Redesigning a nanobody against a bacterial stress-response A/B barrel protein

The target is the stress-response A/B barrel domain-containing protein from Bacteroidia, and the binder is a nanobody; residues in both are numbered sequentially along the chains shown.

Target sequence: MKNAPSDVLVHHVYFWLHEPDSPDAREQMQRALEELSTIETIRYAHLGVPAATESRDVVDHSYTYSLMLFFDSKEDQDSYQIDSQHLQFVEENQHLWERVIVYDSVKW

Starting nanobody: EVQLVESGGGLVQAGGSLRLSCVASGIDIEDEVMAWYRQPPGNERDWVATIYKDLTKYADSVKGRFTVSRDNAKNTLYLQMNSLEPEDTATYYCWDAYKGIWGQGTLVTVSS

The predicted pose of the binder on its target:
């Protein structure tokens, strides 16, 4: 992570949709993730889908969407968690996914 | 099994107060983003208040009148509602954002 501040918190979220092949579900989820990424405490966002890399035992391509958010501090992530745009994202879209996994990390 | 059960609703005169409770079972609410929503008769569900750790946020319509809190030892979320107005009449729901779980709701009716 070139150019990241030394106290950056990386909030990485993986979503599995109930209907990952539904164009309507995908369109709604993509719009929702784009809107979510506009929250002001987010320093950087990467919105993704599984990459077409080799299928190895350690590679999990089964998720539908990846959301990777960078915050300047734990305080900024806490503010994000209670932000009204984040609450709206969850309330309006949580019916779309069946599983979510979160990995939070900091620089070593 | 995760459940949220609201209680404390009822009929109250305008200007009065009520305290709602939401008892959680099957989860520990201490580190959850917990919220209160309300659904006025014939209308959509509206956000009221959120609590996460020591942070709280309120809808503009309830700021200064409502207070969200929790008692981690009792695994219970509270909504203290003061200076109630007829416009506060609604079914109130508690919600665990991370688990996506809603309570069944408790009805608050504010009469003039």
């Amino acid at each position: 992570m070139k150019n990241a501040p030394s106290d950056v918190l990386v909030h990485h979220v993986y979503f599995w949709l109930h209907e990952p092949d539904s164009p309507d579900a995908r369109e709604q989820m993509q719009r929702a993730l784009e809107e979510l990424s506009t929250i002001e405490t987010i320093r950087y966002a990467h919105l993704g889908v599984p990459a077409a890399t080799e299928s190895r035992d350690v590679v999990d391509h089964s998720y539908t969407y990846s959301l990777m958010l960078f915050f300047d501090s734990k305080e900024d992530q806490d503010s994000y968690q209670i932000d009204s745009q984040h609450l709206q994202f969850v309330e309006e879209n949580q019916h779309l996914w069946e599983r979510v996994i979160v990995y939070d990390s900091v620089k070593w | 099994e995760v459940q949220l059960v609201e209680s404390g609703g009822g009929l109250v005169q305008a200007g009065g107060s009520l305290r709602l409770s939401c008892v959680a079972s099957g989860i520990d609410i201490e580190d959850e983003v917990m919220a209160w929503y309300r659904q006025p008769p014939g209308n959509e569900r509206d956000w009221v208040a959120t609590i996460y750790k020591d942070l709280t946020k309120y809808a503009d319509s309830v700021k200064g009148r409502f207070t969200v809190s929790r008692d981690n030892a009792k695994n219970t979320l509270y909504l203290q509602m003061n200076s109630l107005e007829p416009e506060d009449t609604a079914t109130y729901y508690c919600w665990d954002a991370y688990k996506g779980i809603w309570g069944q709701g408790t009805l608050v009716t504010v009469s003039s």

Every structure and every verdict on binding here comes from computation; nothing has been measured.

Round 1 changes three CDR2 residues of the starting nanobody: T50→L, K53→Y and L55→H. For this triple variant, the interface with the target is predicted to bind far worse, so the start remains the parent. In the parent, T50 sits against the target's I82 and L87, L55 against D78 and I82, and K53 forms a salt bridge with D78 despite the nearby positive charge of K74. The variant has no reliably modelled placement, so its new contacts can't be read. Losing the K53 charge opposite D78 may contribute, but the three mutations can't be separated.

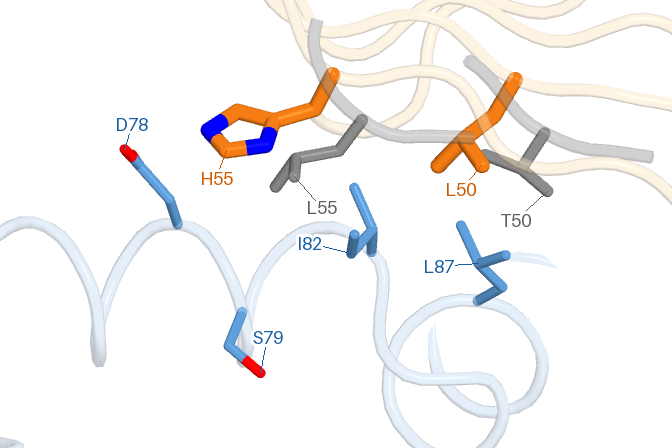
Close-up of T50→L and L55→H, with the old side chains gray, the new ones orange and the target's D78, S79, I82 and L87 blue. Dashes in these pictures mark polar contacts in a single prediction; only those that persist from model to model count as bonds in the text.

Round 2 takes T50→L alone. With leucine present, the binder's hold on the target is predicted to loosen, and the parent stays. Threonine touches the target's I82 and L87, both nonpolar, so a greasier side chain might look welcome here. The variant's pose is again too uncertain to read, and the contacts don't explain the loss.

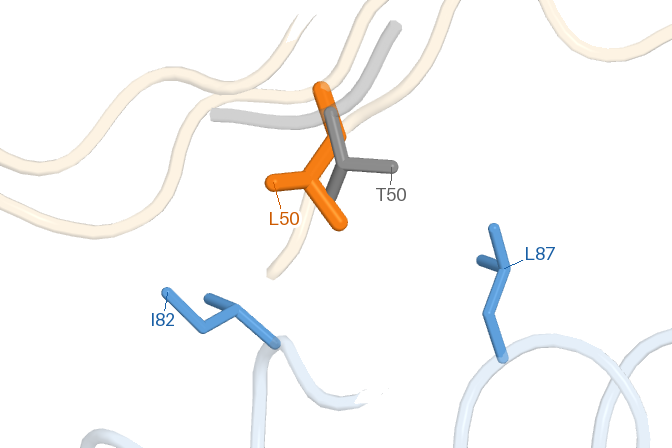
Close-up of T50→L beside the target's I82 and L87.

Round 3 moves to CDR3 with Y98→F. Here the mutation lowers predicted binding, and the parent is kept. Y98 lies against the target's Q81 and hydrogen-bonds to it. F98 keeps the contact but, without a hydroxyl, not the bond. That lost bond is a plausible reason for the drop.

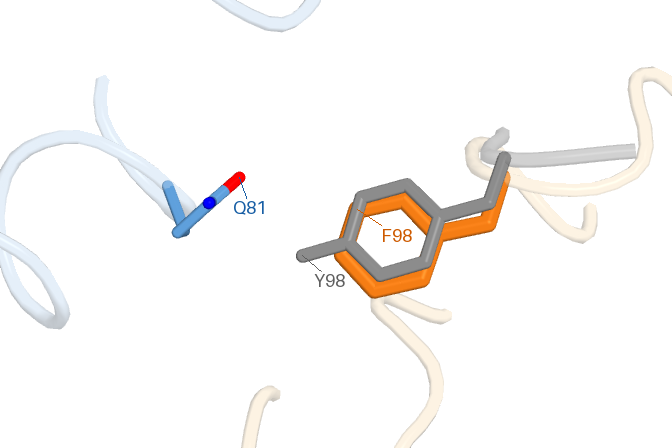
Close-up of Y98→F beside the target's Q81.

Round 4 pairs two CDR3 mutations, A97→F and G100→E. In our computational screen, the pair is predicted to weaken binding severely, so the parent carries on. A97 gives a hydrogen bond from its backbone to the target's Q94, and G100 only grazes that same residue. Neither new side chain has a dependable position in the model. E100 would bring a negative charge into the neighborhood of the target's E91, which may hurt, but the pair doesn't show which mutation matters more.

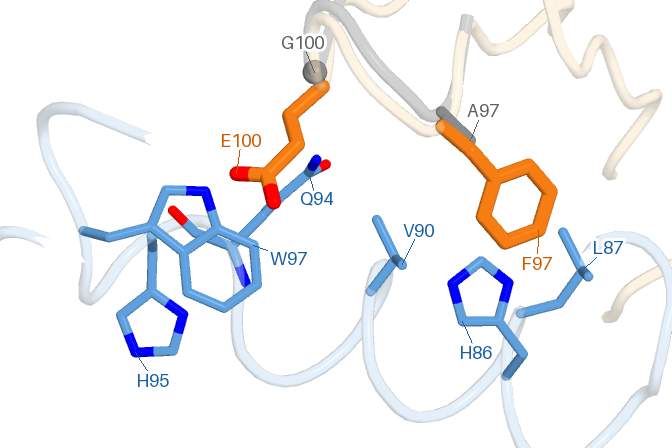
Close-up of A97→F and G100→E, with the variant laid onto the earlier design's pose, near the target's H86, L87, V90, Q94, H95 and W97.

Round 5 combines V33→K in CDR1 with K57→H in CDR2: a much worse binder, by prediction, and the parent is unchanged. V33 rests on the target's L87, while K57 lies along I82. The variant's contacts can't be trusted. A likely problem is the charge that K33 brings to a spot where two nonpolar side chains had met, though the part played by H57 remains open.

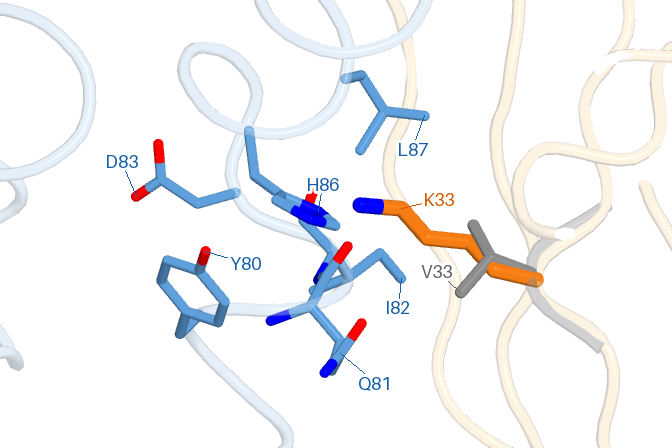
Close-up of V33→K, with the variant laid onto the earlier design's pose, near the target's Y80, Q81, I82, D83, H86 and L87.

Round 6 joins D31→L in CDR1 to T50→I in CDR2. For this double variant, the interface is predicted to bind better, and it becomes the new parent. Residue 31 has no lasting contact with the target before or after. I50 keeps the threonine's contacts with I82 and L87, while the binder's A35, Y37 and W47 now reach L87 too; Y98 gives up its contact with Q81. The fuller nonpolar cover over L87 may help, although greasiness alone can't tell this isoleucine from the leucine of round 2.

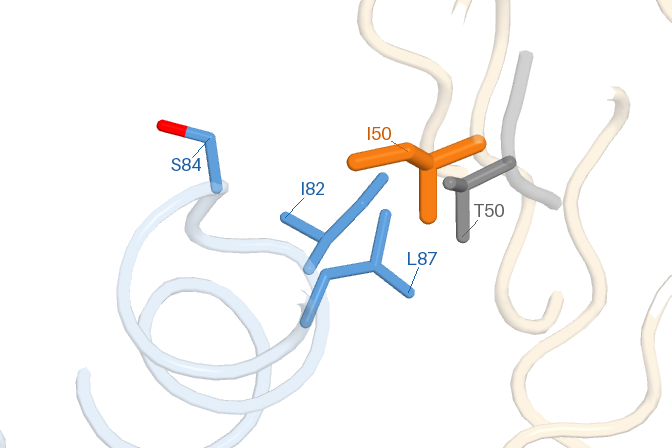
Close-up of T50→I beside the target's I82, S84 and L87.

Round 7 tests L55→H in CDR2 together with G100→S in CDR3. With both present, the binder's hold on the target is predicted to loosen badly, and the round 6 design remains the parent. In that parent, L55 leans on D78 and G100 just brushes Q94. The variant's pose is unreliable. Histidine is more polar than leucine and may suit this contact less well, but G100→S could share the blame.

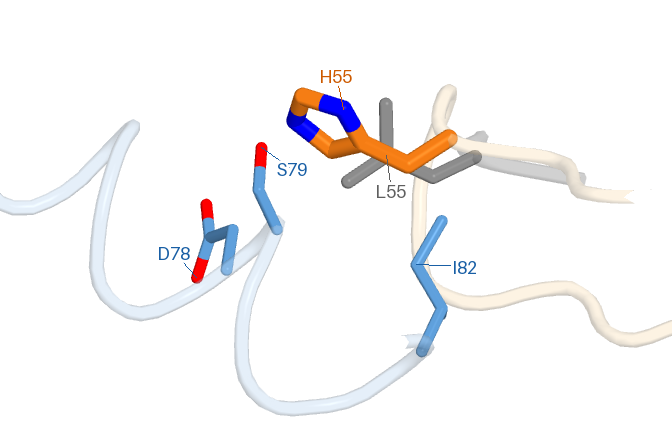
Close-up of L55→H near the target's D78, S79 and I82.

Round 8 makes three mutations: I29→L in CDR1, and I50→A and K57→R in CDR2. Here the trio raises predicted binding, and the variant becomes the parent. Residue 29 stays clear of the target throughout. A50 keeps the contact with I82 but gives up L87, and the binder's A35 and Y37 also let go of L87. In return, R57 adds a hydrogen bond to S79 while still lying on I82, and K53 now rests on D78. The new polar contact at S79 could be what pays for the lost nonpolar ones, though the trio isn't split.

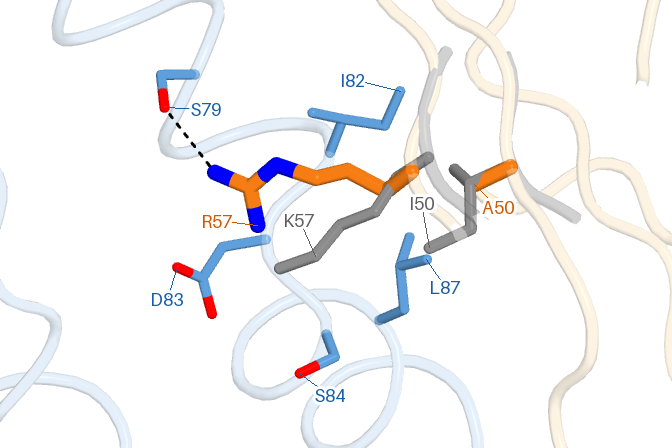
Close-up of K57→R and I50→A near the target's S79, I82, D83, S84 and L87.

Round 9 is A97→M in CDR3. In our computational screen, this mutation is predicted to strengthen binding, and it is carried forward. The parent's A97 offers only its backbone hydrogen bond to Q94. M97 trades that for side-chain contact with H86, L87 and V90. A long, nonpolar side chain probably suits L87 and V90 well enough to outweigh the lost bond.

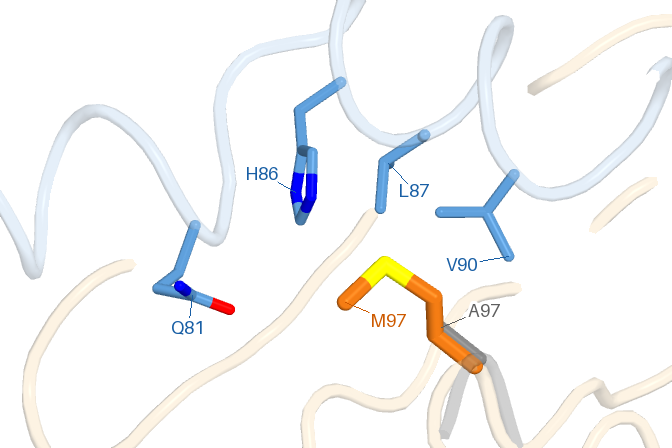
Close-up of A97→M near the target's Q81, H86, L87 and V90.

Round 10 pairs Y52→R with R57→T, both in CDR2: a worse binder, by prediction, so the round 9 design stays the parent. Y52 lies across D78, Q81 and I82. R52 makes its own salt bridge with D78, but K53 then loses its salt bridge and contact there, and R52 also comes near the like-charged K74. T57 swaps the hydrogen bond to S79 for one to the backbone of I82. The pair seems to move charge pairing from one binder residue to another without adding any.

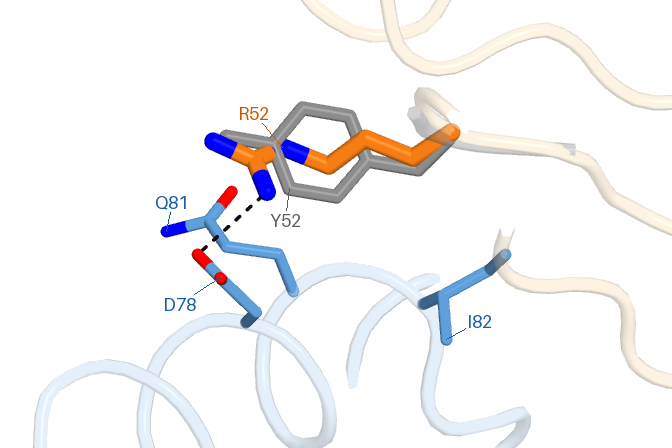
Close-up of Y52→R near the target's D78, Q81 and I82.

Round 11 is T56→S in CDR2. For this variant, the interface is predicted to bind about as well as before, and the parent is retained. Both side chains only skim the target's I82. They are small and share a hydroxyl, so little difference is expected at the edge of the contact.

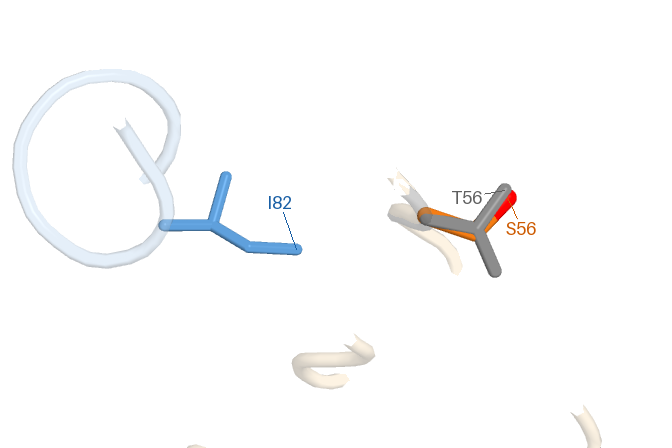
Close-up of T56→S near the target's I82.

Round 12 is W95→F in CDR3. With phenylalanine there, the binder's hold on the target is predicted to loosen sharply, and the parent stands. W95 covers L87, V90 and E91. F95 has only glancing contact with V90 and Q94. The smaller ring probably can't cover the same surface.

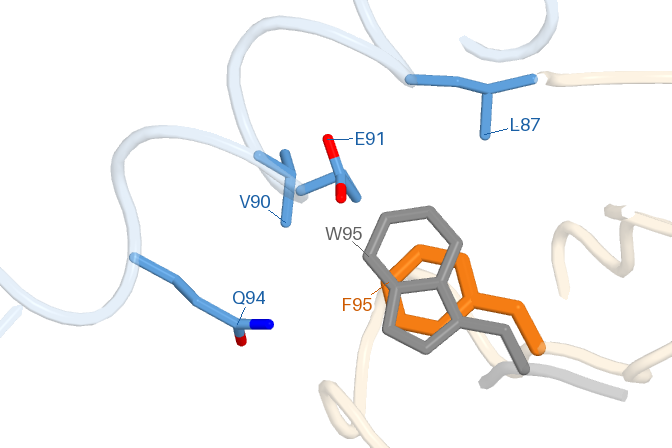
Close-up of W95→F near the target's L87, V90, E91 and Q94.

Round 13 brings together Y52→F and R57→Y in CDR2 and G100→S in CDR3. Here the trio lowers predicted binding by a wide margin, and the parent is kept. F52 holds the same three target residues as Y52. Y57 spreads over I82, D83 and S84 but loses the hydrogen bond to S79, while S100 gains one to Q94. The missing S79 bond may matter, yet the contacts hardly account for so large a fall.

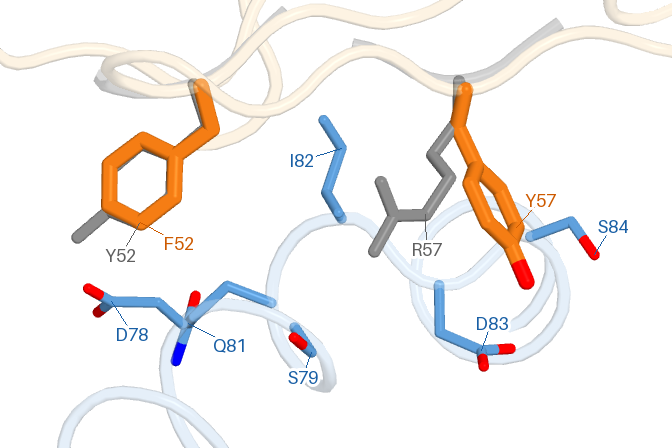
Close-up of Y52→F and R57→Y near the target's D78, S79, Q81, I82, D83 and S84.

Round 14 is A35→L, at the edge of CDR1. In our computational screen, it is predicted to weaken binding, so the parent stays. A35 makes slight contact with L87, and L35 makes a fuller one. Y37 gains a hydrogen bond to E91, and M97 gains one from its backbone to Q94. Against that, W95 loses L87, W47 loses S84, and R57 exchanges S79 for the backbone of I82. The larger side chain may be displacing neighbors that were already well placed.

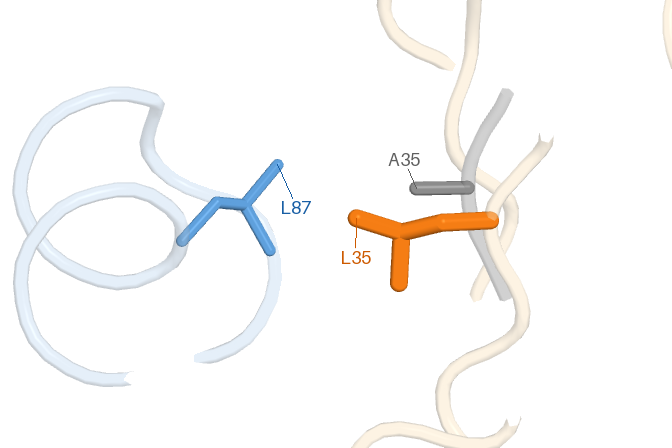
Close-up of A35→L beside the target's L87.

Round 15 returns to Y98→F, now in the improved parent: no real change in predicted binding, and the parent is retained. As in round 3, the hydrogen bond to Q81 goes and the ring contact stays. This time the loss costs nothing visible, so the bond's value seems to depend on the rest of the binder.

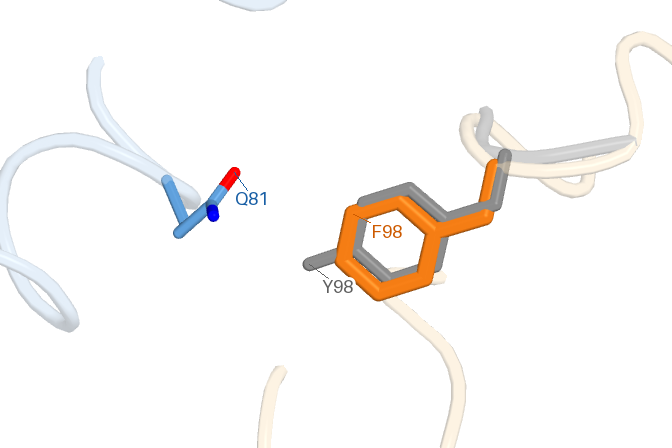
Close-up of Y98→F beside the target's Q81 in the later design.

Round 16 pairs L55→V with R57→M in CDR2. For this double variant, the interface is predicted to bind far worse, and the parent is unchanged. V55 keeps I82 but loses D78; M57 also keeps I82 but loses the hydrogen bond to S79. Valine's shorter reach and methionine's lack of charge are both reasonable suspects, and the pair doesn't separate them.

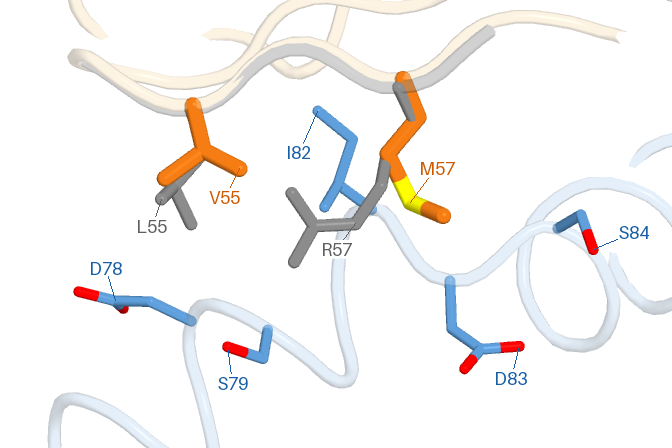
Close-up of L55→V and R57→M near the target's D78, S79, I82, D83 and S84.

Round 17 is Y52→F in CDR2. With this mutation alone, the binder's hold on the target is predicted to stay about the same, and the parent remains. Either ring lies on D78, Q81 and I82, so the aromatic face appears to do the work. This also points to the other two mutations as the likelier source of the fall in round 13.

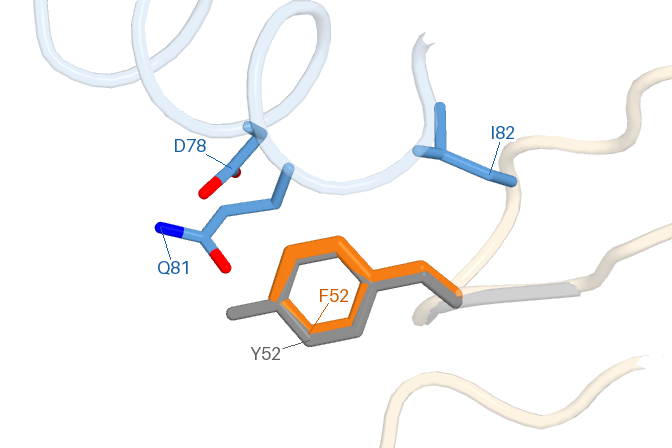
Close-up of Y52→F near the target's D78, Q81 and I82.

Round 18 joins R57→I in CDR2 to Y98→L in CDR3. Here the pair lowers predicted binding, and the parent stays. I57 still touches I82 but loses the hydrogen bond to S79. L98 loses Q81 altogether, and M97 slips off L87. Replacing a polar group and an aromatic ring with plain nonpolar chains probably gives up too much, though the shares are unknown.

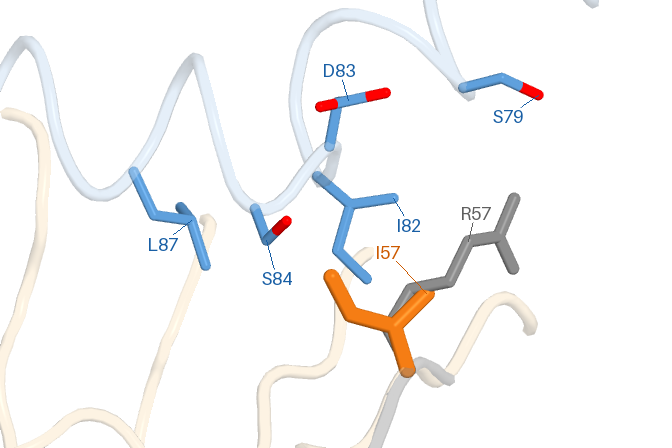
Close-up of R57→I near the target's S79, I82, D83, S84 and L87.

The best design overall is therefore the round 9 parent, which carries I29→L, D31→L, T50→A, K57→R and A97→M and is predicted to bind far better than the start.

Final nanobody: EVQLVESGGGLVQAGGSLRLSCVASGIDLELEVMAWYRQPPGNERDWVAAIYKDLTRYADSVKGRFTVSRDNAKNTLYLQMNSLEPEDTATYYCWDMYKGIWGQGTLVTVSS

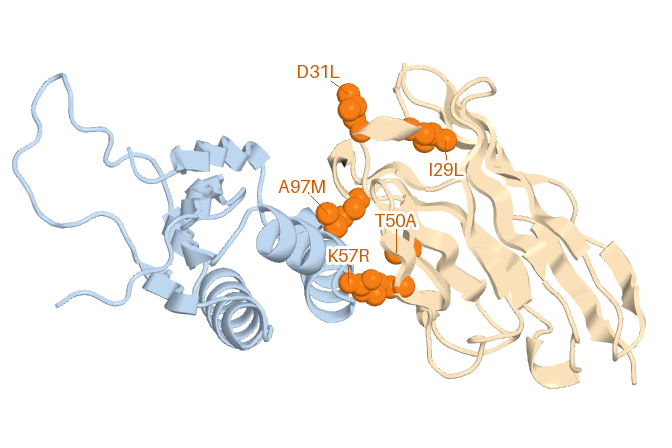
The whole final complex, with the target pale blue, the binder pale orange and the side chains that differ from the start shown as orange spheres.

What this target wants, as far as the predictions go, is a mostly nonpolar and aromatic surface laid over I82, L87 and V90, with a few polar contacts around it. The clearest single position is 95, where the predictions favor tryptophan and phenylalanine falls well short. At 97 they favor methionine over alanine. At 52 an aromatic ring is enough, with or without its hydroxyl. Position 98 also seems to want a ring; its hydroxyl mattered in the start but not in the later design.

In CDR2, arginine at 57 is the best supported choice because it reaches S79 and I82 together, though its replacements were only tested alongside other mutations. Leucine at 55 looks worth keeping, with the same caution about histidine and valine. Lysine at 53 pairs with D78, but its own contribution was never isolated. Position 50 accepts isoleucine or alanine within improved combinations, while leucine alone weakened the start.

The predictions advise against enlarging A35. They also give reason to be wary of a charge at 33 and of replacing G100, although neither was tested alone. Serine for threonine at 56 makes little difference. Y37 and W102, which lie against E91, and W47, which touches S84 and L87, were never mutated, so keeping them is simply the cautious choice.